# A minibinder against a glycoside hydrolase family 97 domain protein

The target is a *Shewanella baltica* protein containing a glycoside hydrolase family 97 C-terminal domain.

Target sequence: MKTVPTFVKSVMQQLPTHWDESRFIAGYPGKLAVFARRAGDTWFVTGINGEAEAKTITLDLSFLQTMGGNIEMIVSDGERGFQTHKVVLSAKTEIKLQGNDGFIIRITPKS

The site is largely a face of beta strands, bordered by loops and a helical segment. It combines hydrophobic side chains with charged groups and exposed backbone. The 65-residue binder meets it with two helices and their connecting loop.

Starting binder: SREARRAMLEFFRLPMRIIVPDLSEEEREFVRPDFRRYYRYMERILDDPDLLEELRRVFDEYFGQ

Co-folded model of the target and the binder:
Amino acid sequence: MKTVPTFVKSVMQQLPTHWDESRFIAGYPGKLAVFARRAGDTWFVTGINGEAEAKTITLDLSFLQTMGGNIEMIVSDGERGFQTHKVVLSAKTEIKLQGNDGFIIRITPKS
Amino acid sequence: SREARRAMLEFFRLPMRIIVPDLSEEEREFVRPDFRRYYRYMERILDDPDLLEELRRVFDEYFGQ
């Protein structure tokens, strides 16, 4: 019951069935794939590390810096399911990824 | 625990649900190897027949062609 935080549940319940905008951010087949997608005023930056070793990647997310609002990252925590934390977006946004794992950044405007 | 394994399966599903819809064929082939390797990792750690069957269905939903 405590394995899925309320924030993650809200993301799962409200995911759009189609995207208004899509942008390839970084990657190489079998190693990394990172896309940014928009539905309405919400962006998701989502990536997959297809390699077995953990890595730190650097992403240019400057196009999202002016959004303001809530910026939260969701990662897996294998024994706990989900873990969330804040992230600061910039032209050099660093993301630490576990092997064979992914991340989700949700960017929503302030109400 | 089984709750932890369920949560891991849901986290496998979530990035796929965000990334794969509305991708072109070229983009789908770009991401397929990463999701396939993630899928194979999940196969090794879930070890519950019902969860493994659900894992297969989830993957096939997006990459079953």

All structures and effects on binding here come from computational prediction, not measurement. Each candidate carries mutations in the binder and is compared with the baseline, the best design so far.

## Glutamate 3 to arginine, arginine 37 to asparagine

In the binder's first helix, Glu3 grazes target Met1 and Thr3. In its second, Arg37 hydrogen-bonds to the backbone of target Gly30 and rests on Gly50.

Predicted binding is stronger, and this candidate becomes the baseline. Arg3 makes no lasting contact, while Asn37 hydrogen-bonds to the target's Gly50 backbone. A short amide may suit these glycines, though either mutation could be responsible.

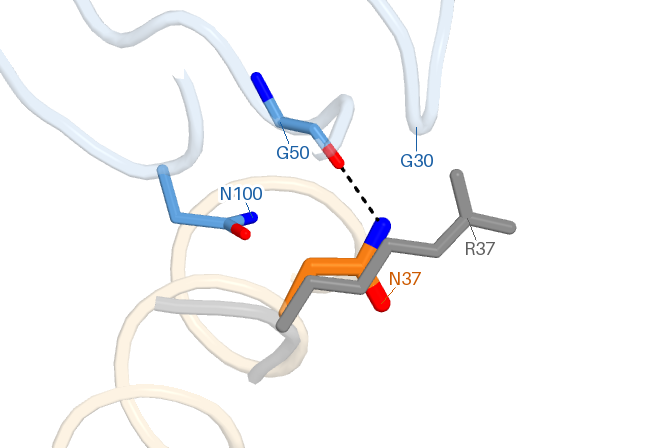
Arginine 37 to asparagine near target Gly30 and Gly50, with the old side chain gray, the new one orange and target residues blue. Here and below, any dashes link polar atoms that lie close in one sampled model; the description keeps to bonds found in a majority of the models.

## Asparagine 37 to tyrosine

The binder's new Asn37 lies against target Gly50 and bonds to its backbone.

Computed binding goes down sharply. Tyrosine covers target Gly30 and Gly50 but loses the hydrogen bond. A rigid ring probably cannot place its polar group where this backbone needs it.

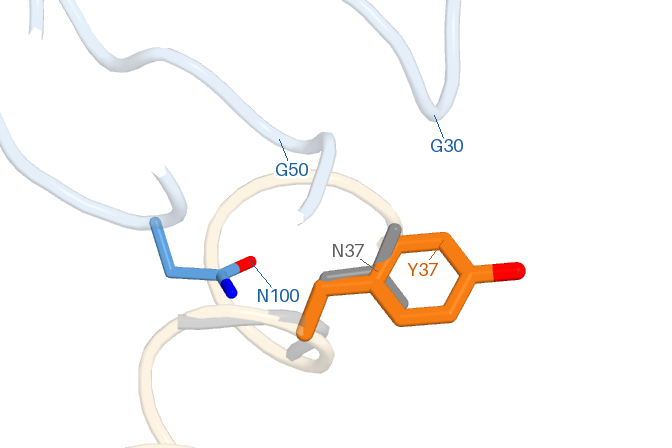
Asparagine 37 to tyrosine, with target Gly30, Gly50 and Asn100.

## Proline 15 to lysine, aspartate 22 to asparagine

Binder Pro15, in the first helix, contacts target Ile48 and Ile104. Asp22, in the loop, hydrogen-bonds to the target's Trp19 backbone.

The pair is predicted to destabilize the complex. Lys15 forms a salt bridge with target Asp101, and Asn22 keeps its bond and adds one to target His18. These gains may be outweighed by placing lysine among isoleucines or by removing the loop's charge.

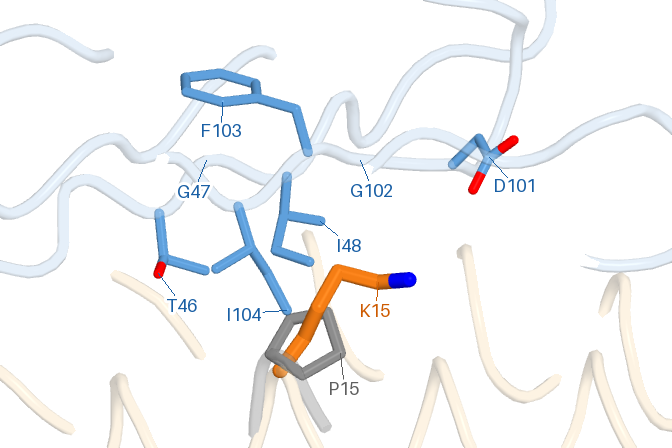
Proline 15 to lysine, with target Ile48, Asp101 and Ile104.

## Proline 15 to alanine, aspartate 34 to threonine

Binder Pro15 sits on the same target isoleucines. Asp34, in the second helix, hydrogen-bonds to the backbone of target Gly30, Lys31, Leu32 and Gly50.

This candidate is predicted to bind more tightly, and both mutations are kept. Ala15 only brushes the target, and Thr34 retains the bonds to target Gly30 and Lys31. Alanine may regularize the helix, or threonine may be less costly to bury than a carboxylate.

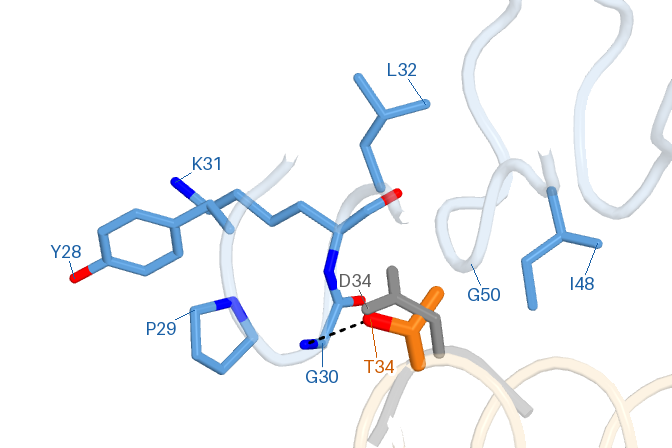
Aspartate 34 to threonine, with target Gly30, Lys31, Leu32 and Gly50.

## Isoleucine 19 to phenylalanine, proline 33 to phenylalanine

Binder Ile19 ends the first helix against target Phe35 and Thr46, its backbone bonded to target Arg37. Pro33, in the second helix, touches target Pro29.

Predicted binding is much weaker. Phe33 gains no partner, while Phe19 spreads to target Ala33, Gly47 and Ile48. Binder Arg17 loses its bonds to the target backbone, suggesting that the added bulk displaces the helix.

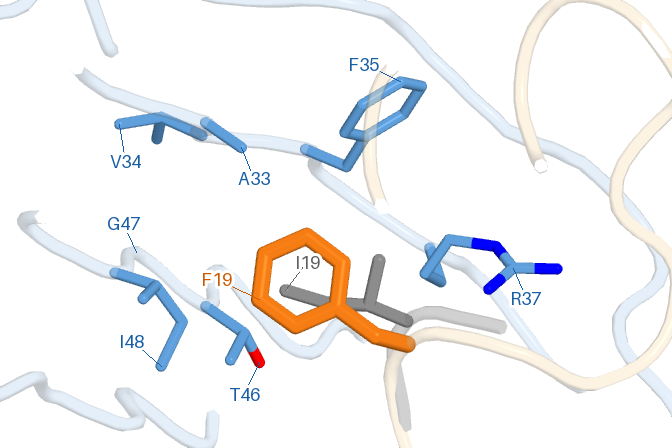
Isoleucine 19 to phenylalanine, with target Ala33, Phe35, Thr46 and Ile48.

## Isoleucine 19 to alanine, glutamate 27 to tyrosine

Binder Ile19 leans on target Phe35 and Thr46, while Glu27, in the second helix, scarcely reaches that phenylalanine.

The combination is predicted to be deleterious. Tyr27 meets target Phe24 and Phe35, but Ala19 keeps only its backbone hydrogen bond. The new ring perhaps fails to compensate for the space left empty.

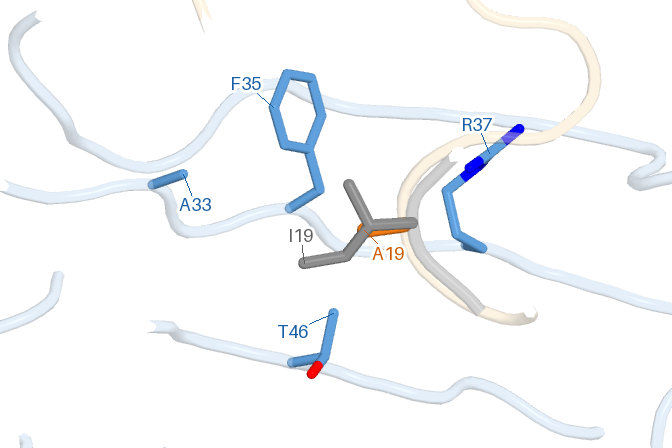
Isoleucine 19 to alanine, with target Phe35, Arg37 and Thr46.

## Alanine 7 to proline, threonine 34 to methionine

Binder Ala7, in the first helix, touches target Phe82. Thr34 bonds to the backbone of target Gly30 and Lys31.

Computed binding goes down. Pro7 adds target Gly81, and Met34 lies along the target from Pro29 to Ala33 without hydrogen bonding. Unsatisfied backbone groups or proline's strain on the helix could explain the loss.

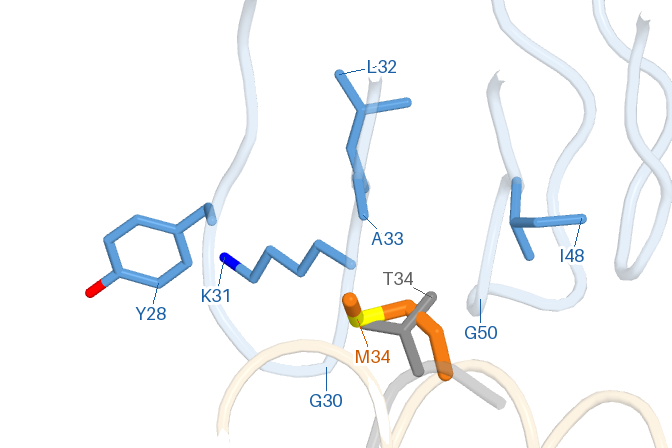
Threonine 34 to methionine, with target Gly30, Lys31, Leu32 and Ala33.

## Isoleucine 18 to tryptophan, phenylalanine 35 to valine

Binder Ile18, in the first helix, nestles among target Leu15, Trp19, Thr46 and Ile104. Binder Phe35, in the second, covers target Ile48.

The candidate is predicted to bind more weakly. Trp18 loses both packing and a backbone bond with target Trp19, and Val35 hardly reaches target Ile48. One side chain is plausibly too large and the other too small.

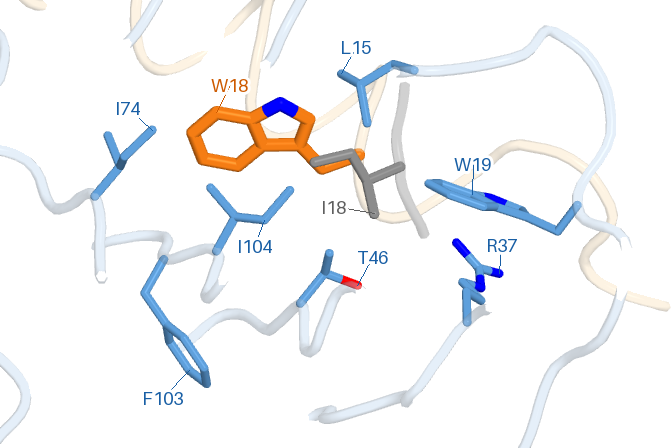
Isoleucine 18 to tryptophan, with target Leu15, Trp19, Thr46 and Ile104.

## Alanine 4 to methionine

Binder Ala4, early in the first helix, rests against target Glu79.

The mutation is predicted to be neutral, so alanine stays. Methionine touches the same residue, and its extra length seems to find nothing useful at this polar edge.

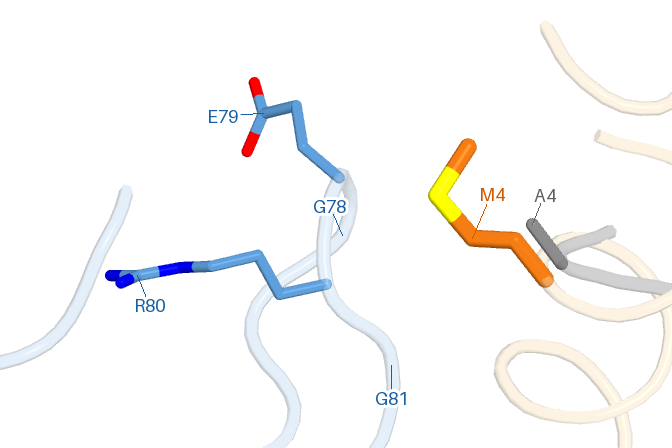
Alanine 4 to methionine, with target Gly78, Glu79 and Arg80.

## Methionine 8 to arginine, phenylalanine 30 to glutamate

Binder Met8, in the first helix, contacts target Gly78. Phe30, in the second, lies across target Phe24, Gly27, Tyr28 and Pro29.

Together they are predicted to stabilize the complex, giving a new baseline. Arg8 forms a salt bridge with target Asp101 and hydrogen-bonds to the Asn100 backbone, while Glu30 nearly leaves the interface. The charge pairing is the likelier cause, although it is not tested alone.

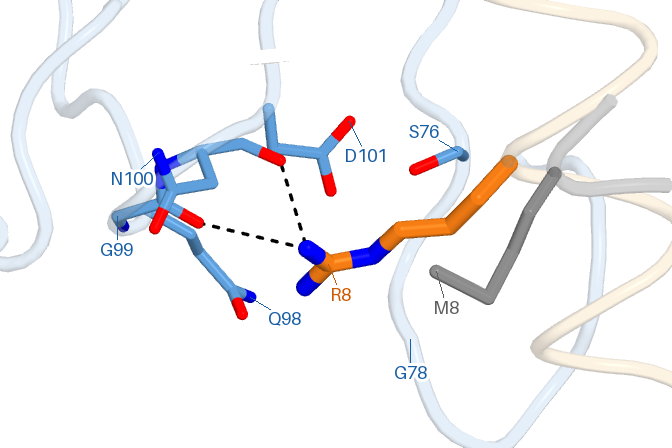
Methionine 8 to arginine, with target Gly78, Asn100 and Asp101.

## Glutamate 10 to valine

Binder Glu10, in the first helix, lies against target Phe82.

Computed binding is essentially unchanged, and the baseline stands. Valine keeps that contact and adds target Val4, so the charge appears dispensable and the extra packing of little value.

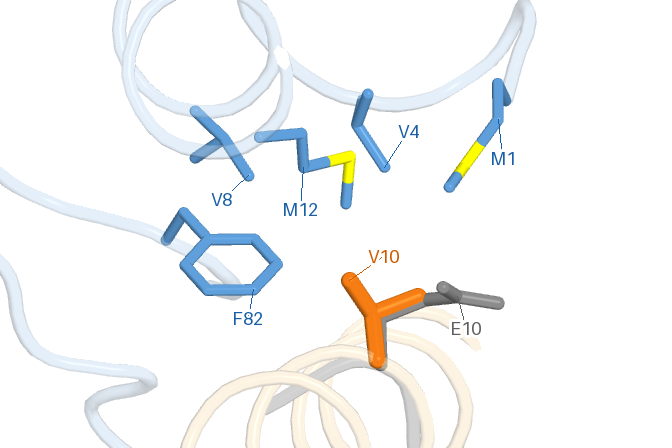
Glutamate 10 to valine, with target Val4, Met12 and Phe82.

## Aspartate 22 to lysine

In the baseline's loop, Asp22 hydrogen-bonds to target His18 and the Trp19 backbone.

This charge reversal is predicted to be strongly deleterious. Lysine loses those bonds and only skims target His18 and Arg37, and binder Arg8 loses its salt bridge. A cation cannot replace a hydrogen-bond acceptor and may be repelled by the target's arginine.

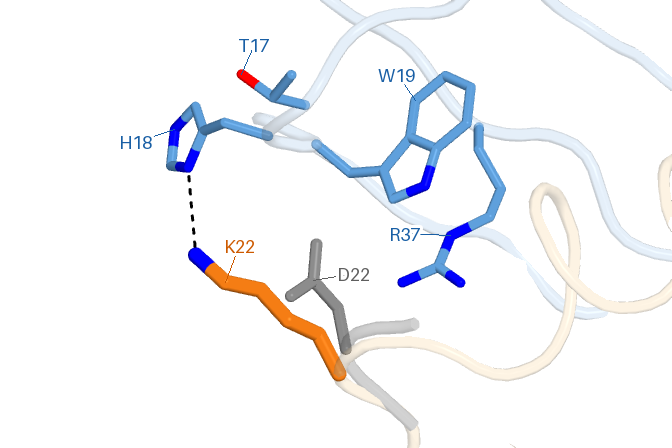
Aspartate 22 to lysine, with target His18, Trp19 and Arg37.

## Arginine 17 to tryptophan, threonine 34 to aspartate

Binder Arg17, in the first helix, hydrogen-bonds to the backbone of target Leu15 and Pro16. Thr34 does likewise with target Gly30 and Lys31.

The candidate is predicted to bind far more weakly. Trp17 merely lies on target Leu15, while Asp34 adds a bond to target Leu32 but leaves Ile48. Losing arginine's bonds is a plausible cause, though the restored aspartate may contribute.

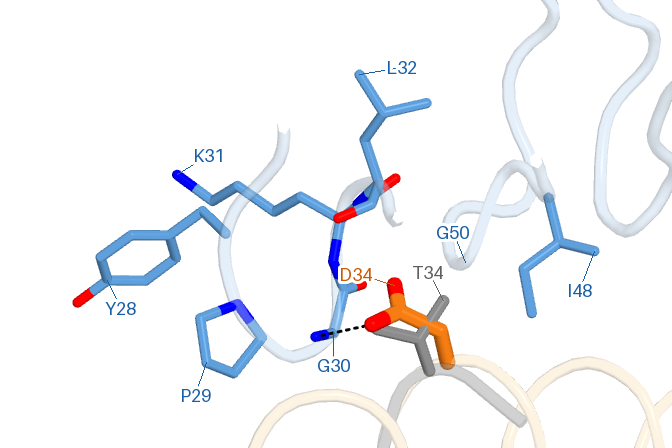
Threonine 34 to aspartate, with target Gly30, Lys31, Leu32 and Ile48.

## Glutamate 10 to aspartate, leucine 14 to tyrosine

Binder Glu10 touches target Phe82. One helical turn along, Leu14 contacts target Val11 and Ile104.

Predicted binding is weaker. Asp10 keeps its partner, but Tyr14 shifts to target Met12 and Phe82. The ring may not fit leucine's niche, and aspartate is also a poorer helix former than glutamate.

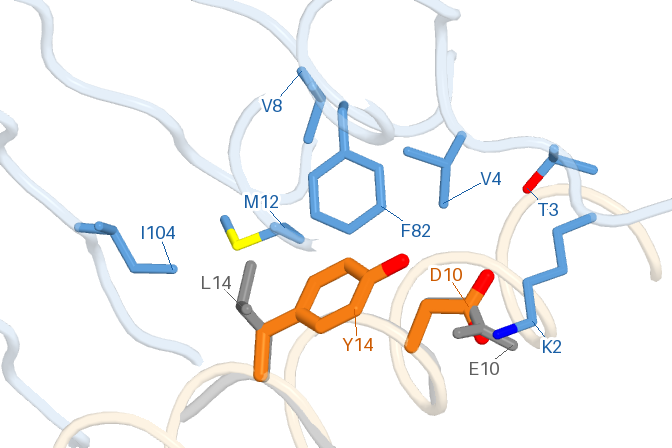
Leucine 14 to tyrosine and glutamate 10 to aspartate, with target Met12, Phe82 and Ile104.

## Tyrosine 41 to alanine

Binder Tyr41, in the second helix, contacts target Asn100.

Removing the ring is predicted to be neutral, and tyrosine is retained. Alanine still reaches the same residue, suggesting that the ring adds little.

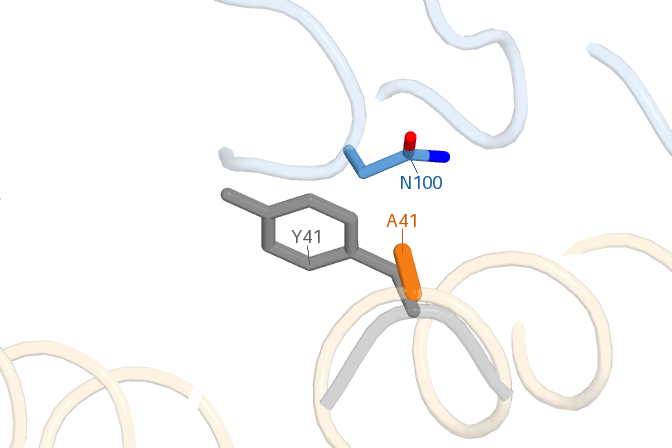
Tyrosine 41 to alanine, with target Asn100.

## Glutamate 10 to methionine, isoleucine 19 to tryptophan

Binder Glu10 sits by target Phe82, and Ile19 against target Phe35 and Thr46.

Computed binding goes down steeply. Met10 moves to target Met12, while Trp19 extends to target Ala33 and Val34. Binder Val31 loses its hold on target Ala33 and Phe35, so the indole probably crowds out its neighbor.

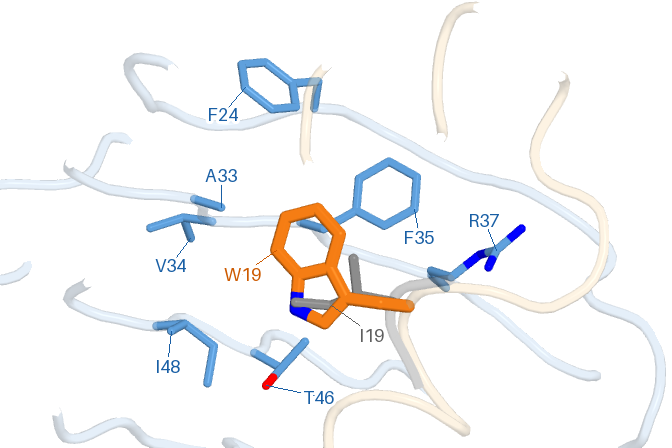
Isoleucine 19 to tryptophan, with target Ala33, Val34, Phe35 and Thr46.

## Glutamate 10 to leucine, proline 21 to glycine

Binder Glu10 contacts target Phe82, while the backbone of Pro21, in the loop, hydrogen-bonds to target Arg37.

These mutations are predicted to destabilize the complex. Leu10 adds target Val4 and Met12, but Gly21 has no persistent contact. Since position 10 tolerates valine, a loosened loop is the likelier explanation.

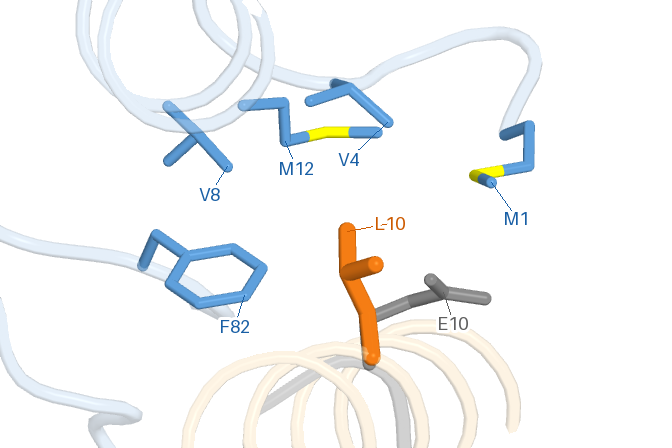
Glutamate 10 to leucine, with target Val4, Met12 and Phe82.

## Isoleucine 18 to leucine

Binder Ile18 contacts target Leu15, Trp19 and Ile104, with a backbone bond to that tryptophan.

Predicted binding is weaker. Leucine adds target Phe44 and Thr46, but its backbone bonds to target Arg37 instead, and binder Arg17 loses its bond to target Leu15. The isomers differ in branching, so exact shape appears to matter here.

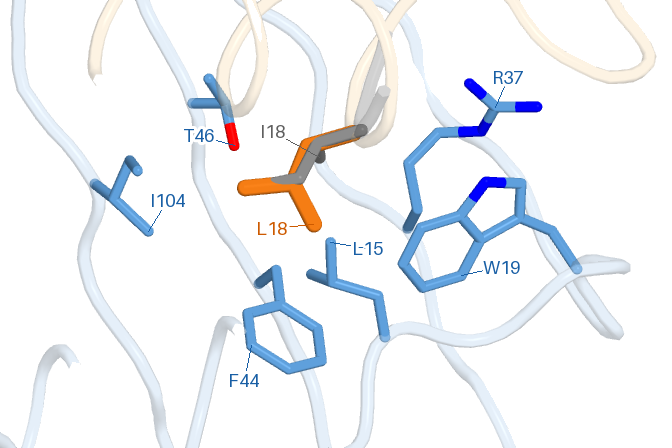
Isoleucine 18 to leucine, with target Leu15, Trp19, Phe44 and Ile104.

## Tyrosine 38 to valine

Binder Tyr38, in the second helix, touches target Ile48, Asn100 and Asp101.

Computed binding goes up, and valine is kept. It holds target Ile48 and Asn100 but releases Asp101. A smaller side chain may relieve crowding, though the contacts offer no clear explanation.

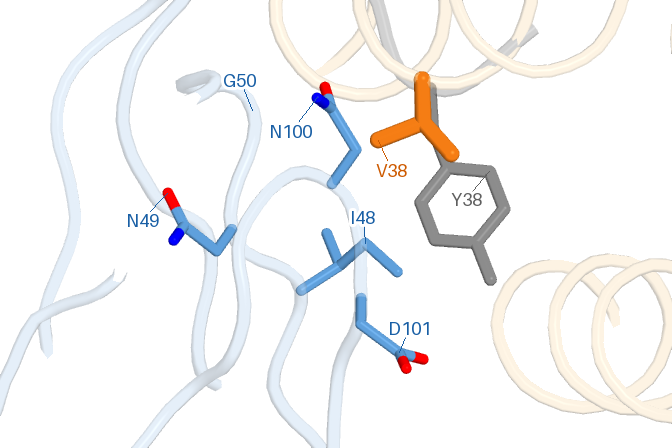
Tyrosine 38 to valine, with target Ile48, Asn100 and Asp101.

## The resulting design

The valine 38 candidate is the best overall. It also carries Arg3, Arg8, Ala15, Glu30, Thr34 and Asn37. Its interface is modelled confidently, and it is predicted to bind much more tightly than the starting binder.

Final binder: SRRARRARLEFFRLAMRIIVPDLSEEEREEVRPTFRNVYRYMERILDDPDLLEELRRVFDEYFGQ

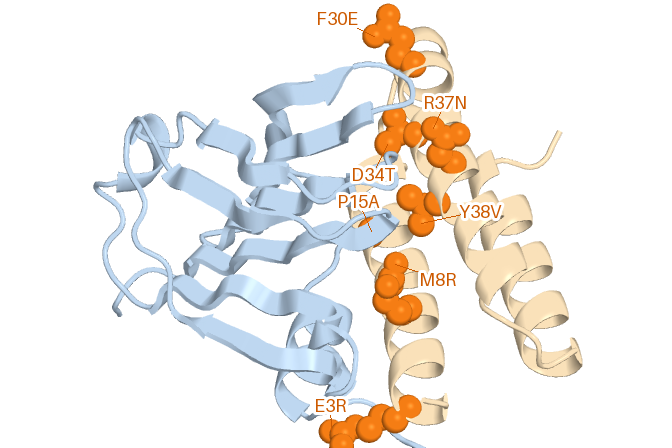
The final complex, with the target pale blue, the binder pale orange and side chains that differ from the start as orange spheres.

## What this target wants

The predictions favor a closely fitted hydrophobic core. Binder Phe11, never mutated, lies against target Val75, Phe82 and Ile104, and Leu14, Ile18 and Ile19 continue the nonpolar surface. Position 18 prefers isoleucine even to leucine, and every candidate replacing Ile19 fares worse, although each carries a second mutation.

Around that core, the favored designs supply specific polar partners. Binder Arg8 pairs with target Asp101, and Arg17 bonds to the target backbone. Pro21 and Asp22 hold the loop against target Arg37, His18 and Trp19, while compact Thr34 and Asn37 meet the backbone around target Gly30 and Gly50. Valine is favored over tyrosine at binder position 38, and positions 4, 10 and 41 tolerate the single substitutions tried.

The predictions argue against lysine at binder position 22, tyrosine at 37 and, less directly, aromatic rings at 14 and 17 through 19. On this surface, they favor fit and preserved hydrogen bonds over added bulk.